The target was UPF0102 protein Mflv_4140, from Actinomycetes.

Target sequence: MTRTDTRAGVGALGEQLAVDYLQGLGLRVLARNWRCRYGELDVVVADDAVQAVVFVEVKTRTTDRFGGVAEAVTPVKVRRLRRLAGLWLSEQDARWESVRLDVVTVRIGQGRSPELTHIEGVG

Starting nanobody, numbered sequentially along the chain: DVQLQASGGGSVQAGGSLRLSCVASQNLSDNIPMGWYRQVPGSQRERVALIRKSYKFYAGSVEGRFTISRDNAKNSIYLQMNNLKPEDSAVYYCRAEYGSVYWGQGTQVTVSS

The two are predicted to dock like this:
Amino acid sequence: MTRTDTRAGVGALGEQLAVDYLQGLGLRVLARNWRCRYGELDVVVADDAVQAVVFVEVKTRTTDRFGGVAEAVTPVKVRRLRRLAGLWLSEQDARWESVRLDVVTVRIGQGRSPELTHIEGVG
Amino acid sequence: DVQLQASGGGSVQAGGSLRLSCVASQNLSDNIPMGWYRQVPGSQRERVALIRKSYKFYAGSVEGRFTISRDNAKNSIYLQMNNLKPEDSAVYYCRAEYGSVYWGQGTQVTVSS
């Protein structure tokens, strides 16, 4: 994957860092940036050990601004993610024993190592 | 033969705070995955918060209320637990991966309404 310019590609870098992190946990990527007419899903992964599919919202920030993870998991956003997850699942031949919604936030700052926070089970 | 000593549990009223500590018998580094699990009798242990390098994990049920941190100089990790709820009552276990997985003995947290 070709990495874009830091200014132009901050969101793409954040998503790649999230994917690298999730793969490091042993999760298998099923989809990235899946779109339909109702919206998009950032990352979809399988946890094969427990037959779960996980829909991961990725938020990239360049500051320590207040409200990071809490803003990513508002009730309105969770309901939208559930609808999109259902649509994605309806297109699959595979079945999973459970469905989970997660959030990963990535803070990318000038001159600092990226910081990542993973919240499991937000819905 | 890594020893993990967890402490800081106790009884508090709902809305209160506790800070758990876990001290390891071997030197910590940022590459040592560590964290906290909890268990209610009759249930499996569940992940609460994990830390490795600058990457942190939280269960959704504790997000915004619990904060994990690491102090390598003291061979310790901590869990700051704020706005505690009765549902947080459990035995809390420290876990570390020094090649193999090691568990502490646990510290009881009891939150009353």
């Amino acid at each position: 994957m070709t990495r874009t310019d830091t200014r132009a590609g901050v969101g793409a870098l954040g998503e790649q860092l999230a994917v690298d992190y999730l793969q490091g946990l042993g999760l298998r990527v099923l989809a990235r940036n899946w779109r339909c007419r109702y919206g998009e899903l950032d990352v979809v992964v399988a946890d094969d050990a427990v037959q779960a599919v996980v829909f991961v919202e990725v938020k990239t920030r360049t500051t320590d601004r207040f409200g990071g993870v809490a803003e990513a998991v508002t009730p309105v956003k969770v309901r939208r993610l559930r609808r999109l997850a259902g649509l994605w699942l309806s297109e699959q031949d595979a079945r999973w024993e459970s469905v989970r919604l997660d959030v990963v936030t990535v803070r990318i700052g000038q001159g600092r190592s990226p910081e990542l926070t993973h919240i499991e089970g937000v819905g | 033969d890594v020893q993990l000593q967890a402490s800081g549990g106790g009884s508090v009223q709902a809305g209160g705070s506790l800070r758990l500590s876990c001290v390891a018998s071997q030197n910590l580094s940022d590459n040592i995955p560590m964290g906290w699990y909890r268990q209610v009798p009759g249930s499996q242990r569940e992940r609460v918060a994990l830390i490795r390098k600058s990457y942190k994990f939280y269960a959704g049920s504790v997000e915004g209320r619990f904060t994990i941190s690491r102090d390598n100089a003291k061979n310790s990790i901590y869990l700051q637990m704020n706005n505690l709820k009765p549902e947080d009552s459990a035995v809390y276990y420290c876990r570390a991966e020094y090649g193999s997985v090691y568990w502490g003995q646990g510290t009881q947290v009891t939150v009353s309404s």

All structures and binding outcomes described here were computed predictions, not measurements.

Binding after Y58W, a mutation in the nanobody's CDR2, was predicted to be far weaker than in the starting design. Tyr58 had rested against the target's Thr117 and Ile119 while its backbone hydrogen-bonded to those of His118 and Glu120, at the edge of a target strand. With tryptophan, the nanobody could not be placed reliably, perhaps because the larger ring did not fit beside the paired backbones. The starting design remained the running best.

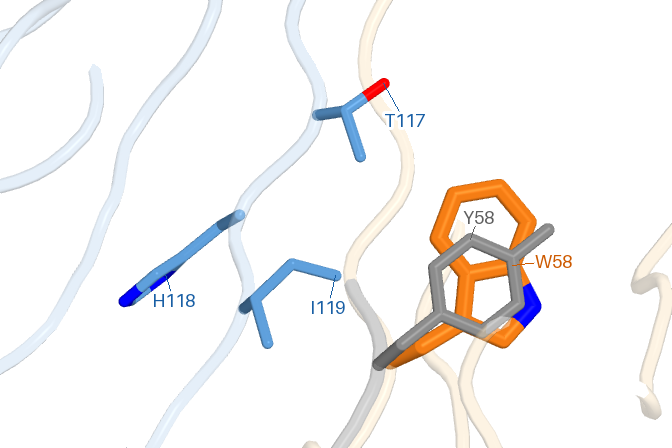
Y58W is shown with the old side chain in gray, the new one in orange, and target residues Thr117, His118 and Ile119 in blue. In every panel, a dashed line is a polar contact in that particular model; some don't hold up in repeat predictions, and the text doesn't count them.

The F57S variant, modelled in complex with the target, seemed about as good a binder as the running best. Phe57, also in CDR2, had lain against the target's His118 and Glu120. Serine still touched His118 and formed a hydrogen bond to Glu120, so a polar contact may have compensated for the lost ring. The mutation was not carried forward.

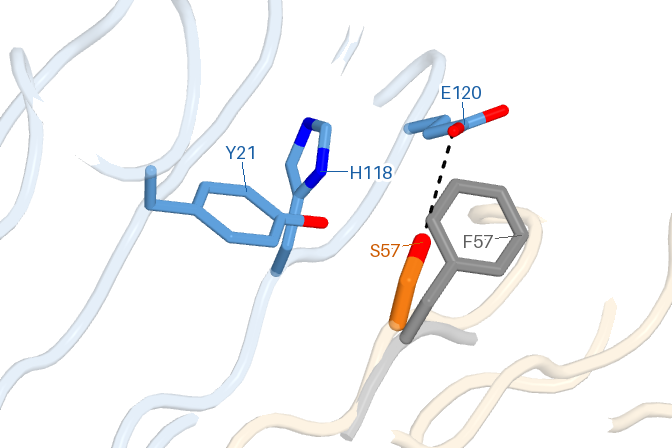
F57S is shown with target residues Tyr21, His118 and Glu120.

In terms of predicted binding, the F57P variant was severely impaired. The contacts of Phe57 with the target's His118 and Glu120 gave way to an uncertain complex. Proline restricts the backbone and lacks an amide hydrogen, which probably made it a poor fit for a segment paired with a target strand.

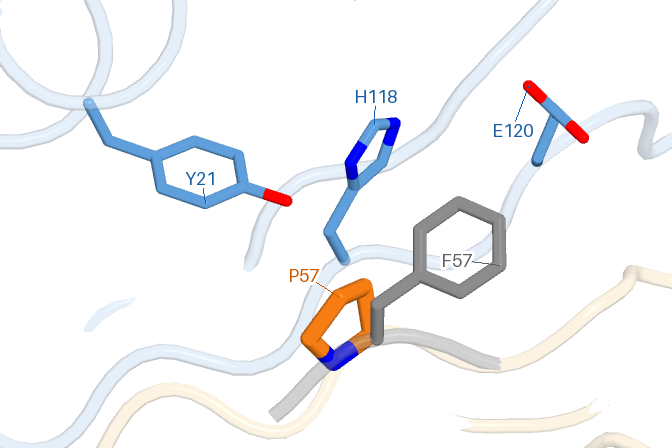
F57P is overlaid on the earlier design's pose, beside target residues Tyr21, His118 and Glu120.

The Y58N mutation was classed as sharply reducing predicted affinity. No dependable binding arrangement emerged. Asparagine is short and polar, and presumably could not cover the target's Thr117 and Ile119 as the tyrosine ring had.

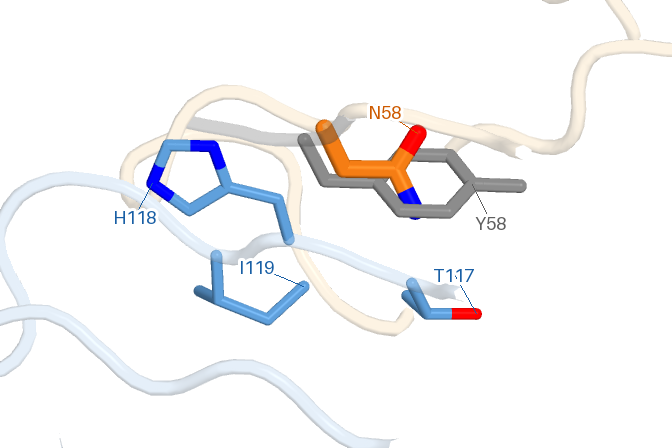
Y58N appears alongside the target's Thr117, His118 and Ile119.

The model suggested that F57N greatly hindered recognition of the target. Where phenylalanine had met the target's His118 and Glu120, no contacts could be assigned to asparagine with confidence. Since serine had been tolerated, neither polarity nor loss of the ring was a sufficient explanation, and the contacts left the difference unresolved.

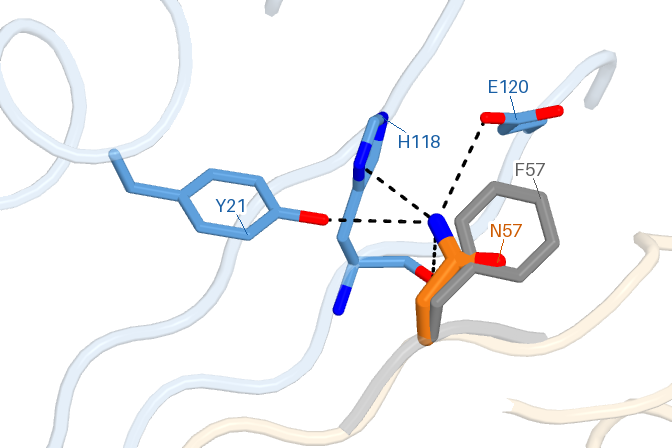
F57N appears alongside the target's Tyr21, His118 and Glu120.

Predicted binding after Y58L was much weaker, and the nanobody had no well-defined position on the target. Leucine is hydrophobic and might seem a natural partner for the target's Ile119, but it is branched where tyrosine is flat. The result suggested that covering Thr117 and Ile119 took a particular shape as well as a nonpolar surface.

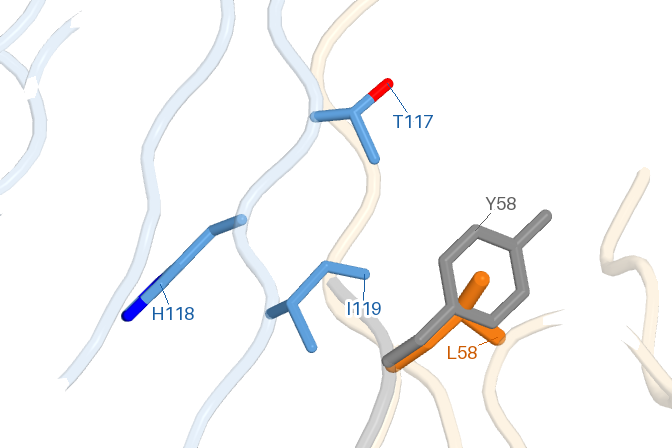
A close-up of Y58L includes target residues Thr117, His118 and Ile119.

Modelled with the target, the Y55M variant appeared to be a weaker binder. Tyr55 of CDR2 had leaned on the target's Tyr21, in a helix, and Leu116, in the strand. Methionine gave no trustworthy complex. Although its chemistry suits such a largely nonpolar patch, its flexible chain may have offered a less definite surface than the ring.

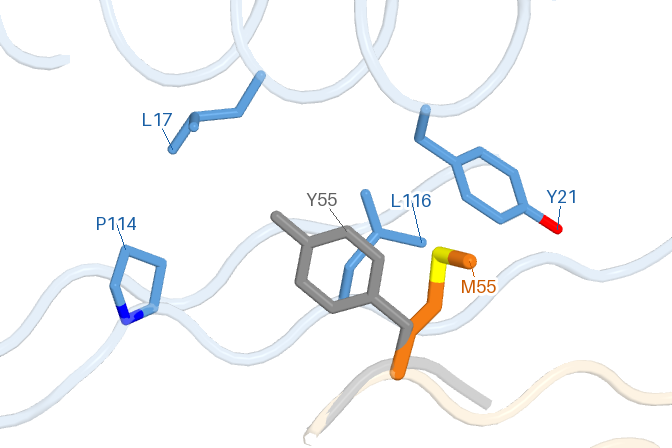
Y55M is overlaid on the earlier design's pose, with target residues Leu17, Tyr21, Pro114 and Leu116.

As for binding, the Y55E variant was predicted to be impaired. Its placement was too uncertain to show what replaced the tyrosine's contacts with the target's Tyr21 and Leu116. Removing water from a carboxylate is costly, and these side chains probably offered glutamate little in return.

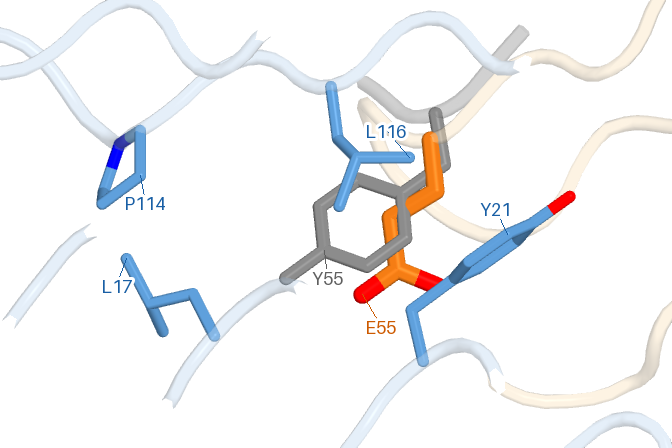
Y55E is shown with the target's Leu17, Tyr21, Pro114 and Leu116.

The prediction classed Y58R as affinity-reducing, though less severely than the earlier mutations at this position. Again no reliable complex formed. Arginine's long chain and flat end group might partly imitate a ring lying over the target's Thr117 and Ile119, at the price of adding a charge, but there were no contacts to confirm this.

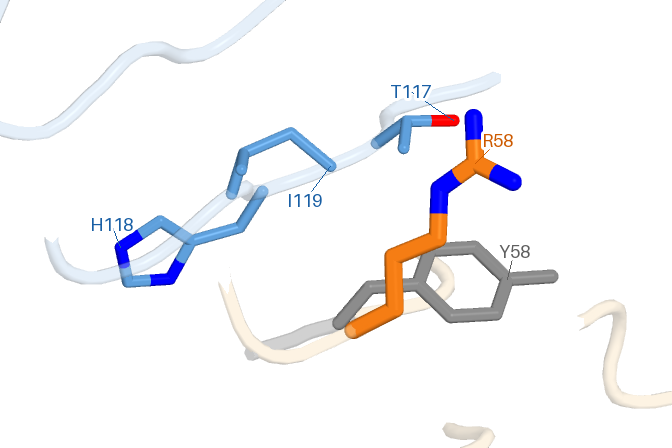
Y58R is superimposed on the earlier design's pose, near target residues Thr117, His118 and Ile119.

According to the model, Y55D hindered recognition of the target and left the binding geometry unsettled. Like glutamate, aspartate put a negative charge where tyrosine had met the target's Tyr21 and Leu116, and it likely suited that patch poorly for the same reason. The starting design was still the running best.

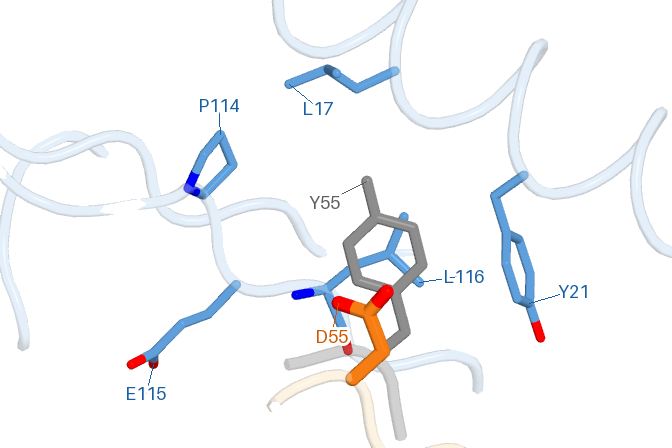
Y55D is superimposed on the earlier design's pose, with target residues Leu17, Tyr21, Pro114, Glu115 and Leu116.

Binding after S54N was predicted to be stronger. Ser54 of CDR2 had sat where a target loop enters the strand, hydrogen-bonding to the backbone of Pro114, touching Glu115 and pairing backbone to backbone with Leu116. Asparagine kept all of these contacts, so no new partner explained the gain. Its longer, amide-bearing side chain may simply have reached the target with better geometry. This variant became the running best.

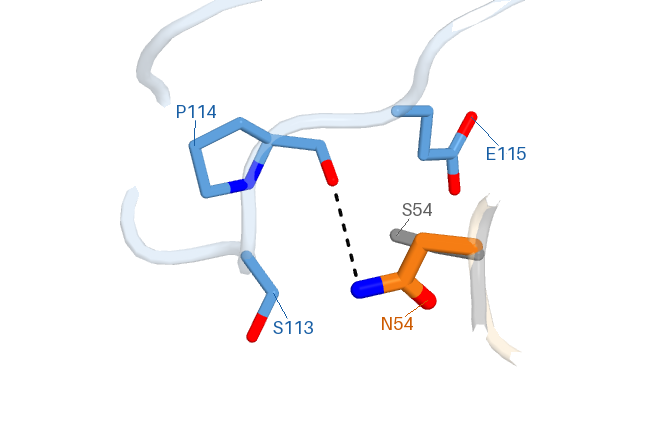
S54N is shown with target residues Ser113, Pro114 and Glu115.

The Y55V variant, built on S54N and modelled with the target, seemed a stronger binder. Valine contacted the target's Tyr21 and Leu116, just as tyrosine had. It is compact, nonpolar and branched at the beta carbon, a shape that favors extended backbones. It may therefore have both fitted the patch and steadied the strand pairing, as flexible methionine and the acidic residues apparently had not in the starting design. The running best now carried S54N+Y55V.

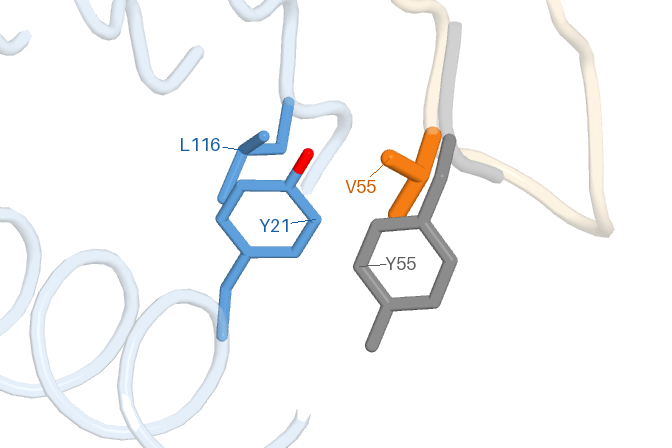
Y55V appears beside the target's Tyr21 and Leu116.

Binding-wise, the K53G variant was improved in the prediction. Neither lysine nor glycine at this CDR2 position made a persistent contact with the target, so the contacts did not account for the result. Glycine permits backbone angles that are difficult for other residues, and it possibly eased the turn leading into the binding segment. The mutation was kept, making S54N+Y55V+K53G the running best.

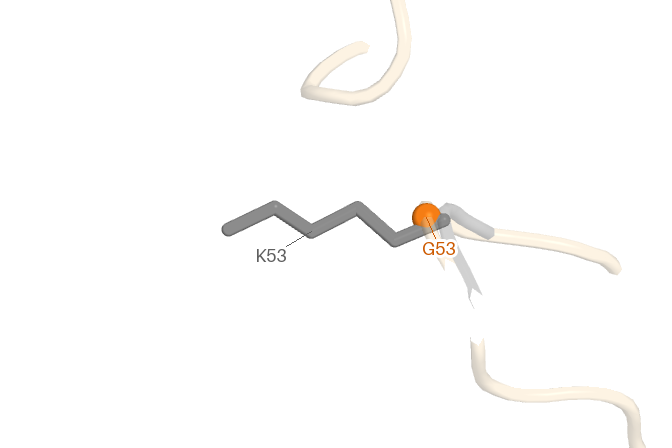
K53G is shown in close-up, with no target residue near enough to be drawn.

The reversion V55Y was classed as lowering predicted affinity. Valine had touched both Tyr21 and Leu116 of the target, whereas the restored tyrosine touched only Leu116. Tyrosine had reached both in the starting design, which suggested that its fit depended on the neighboring binder residues. Val55 was retained.

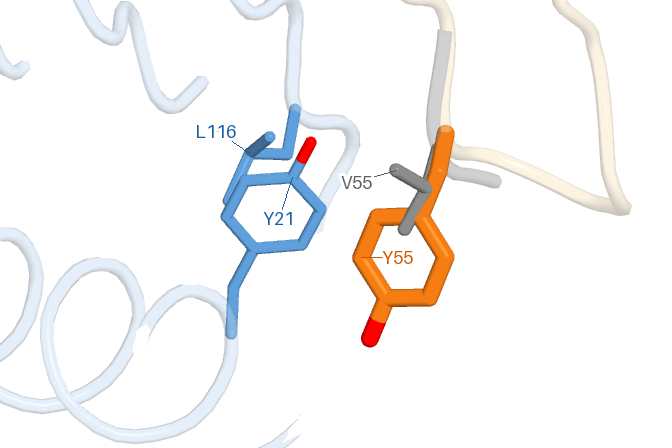
V55Y is shown with target residues Tyr21 and Leu116.

The model suggested that Y58F had little effect on recognition of the target. Phenylalanine preserved the packing against the target's Thr117 and Ile119 and the backbone hydrogen bonds with His118 and Glu120. Because this mutation removed only the hydroxyl, it pointed to the ring as the useful part of tyrosine. The running best kept Tyr58.

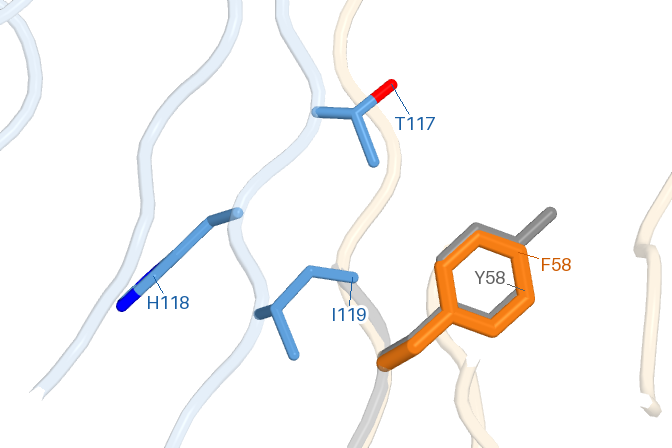
A close-up of Y58F includes the target's Thr117, His118 and Ile119.

Binding after Y58H was computed to be far weaker, with no convincing placement of the nanobody. Histidine is aromatic, but its ring is smaller and more polar than that of tyrosine or phenylalanine. Together with the tryptophan result, this implied that the target's Thr117 and Ile119 selected for the size and character of the ring.

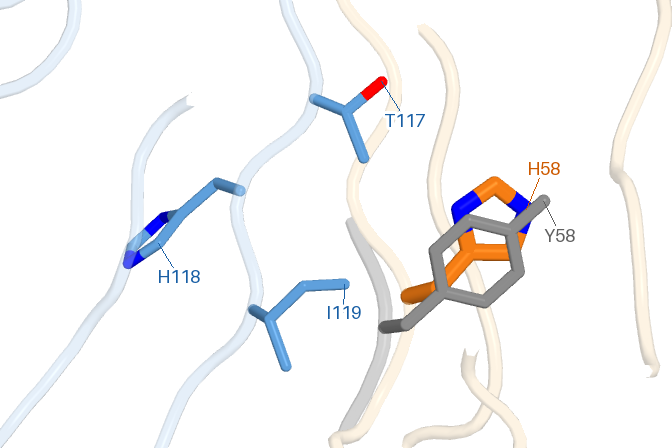
Y58H appears beside target residues Thr117, His118 and Ile119.

In its modelled complex, the F57K variant looked like a much weaker binder. Lysine maintained the contacts that phenylalanine had made with the target's His118 and Glu120, and even added a salt bridge to Glu120, so the contacts alone did not explain the loss. Confining a flexible, charged side chain may have cost more than the bridge returned, particularly as the binder's framework residue Arg47 already paired with that glutamate. Phe57 stayed.

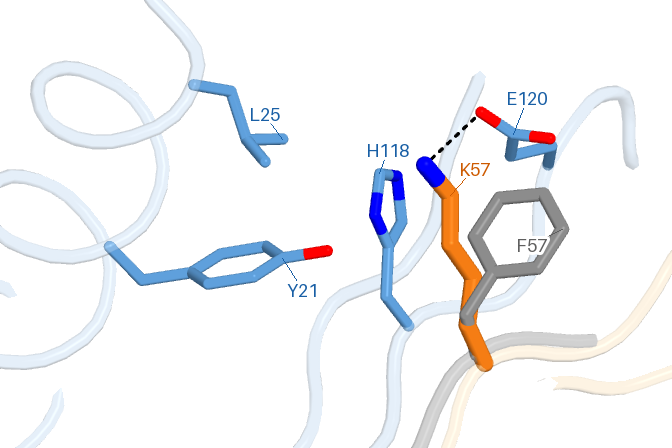
F57K is shown with target residues Tyr21, Leu25, His118 and Glu120.

In predicted binding, the K56G variant was heavily impaired. Lys56 of CDR2 had formed backbone hydrogen bonds with the target's Leu116 and His118. Glycine can make such bonds in principle, yet the variant found no reliable position on the target. Its flexibility probably loosened the extended conformation that the pairing required, and the mutation was dropped.

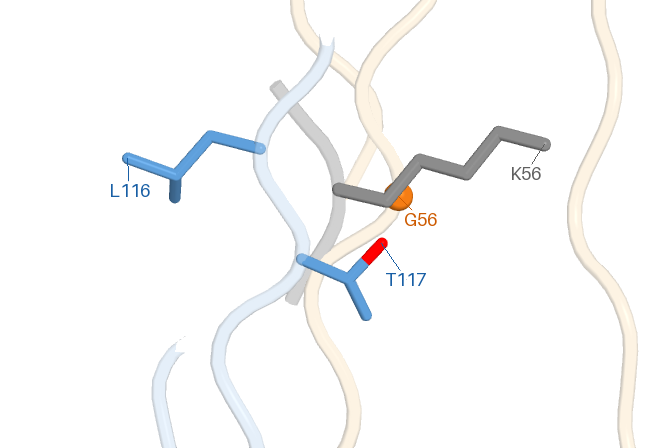
K56G is overlaid on the earlier design's pose, beside target residues Leu116 and Thr117.

The best design overall was K53G+S54N+Y55V, which was predicted to bind far better than the starting nanobody and had a confidently modelled interface.

Final sequence: DVQLQASGGGSVQAGGSLRLSCVASQNLSDNIPMGWYRQVPGSQRERVALIRGNVKFYAGSVEGRFTISRDNAKNSIYLQMNNLKPEDSAVYYCRAEYGSVYWGQGTQVTVSS

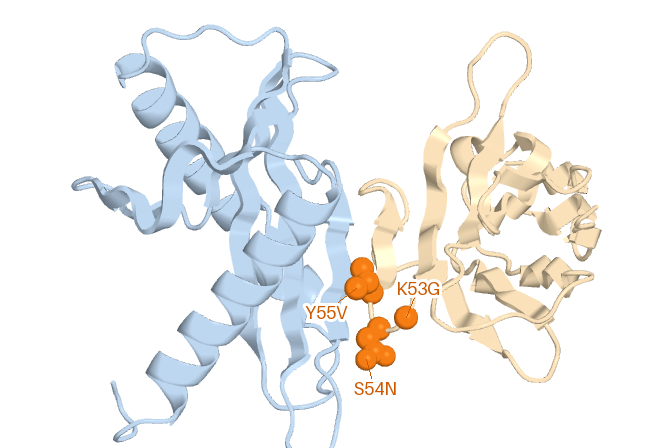
The whole final complex is shown with the target in pale blue, the binder in pale orange, and the side chains that differ from the start as orange spheres.

Taken together, the predictions favored a binder that laid an extended segment along the target's strand from Glu115 to Glu120, joined to it by backbone hydrogen bonds from binder positions 54, 56, 58 and 60. The framework also contributed, with Arg47 forming a salt bridge to the target's Glu120 and Glu63 resting against the target's Val69 and Ile119, although no framework position was varied.

Within CDR2, the predictions preferred glycine to lysine at 53, just outside the interface, and asparagine to serine at 54, next to the target's Pro114. They favored compact, nonpolar valine at 55, against the target's Tyr21 and Leu116, and a tyrosine or phenylalanine ring at 58, over the target's Thr117 and Ile119. Position 57 accepted phenylalanine or serine, while lysine served at 56, apparently through its backbone. The choices to avoid were methionine or an acidic residue at 55, glycine at 56, proline, asparagine or lysine at 57, and tryptophan, histidine, leucine, asparagine or arginine at 58. In these models, a well-supported strand pairing and closely fitting side chains seemed to matter more than added bulk or an extra salt bridge.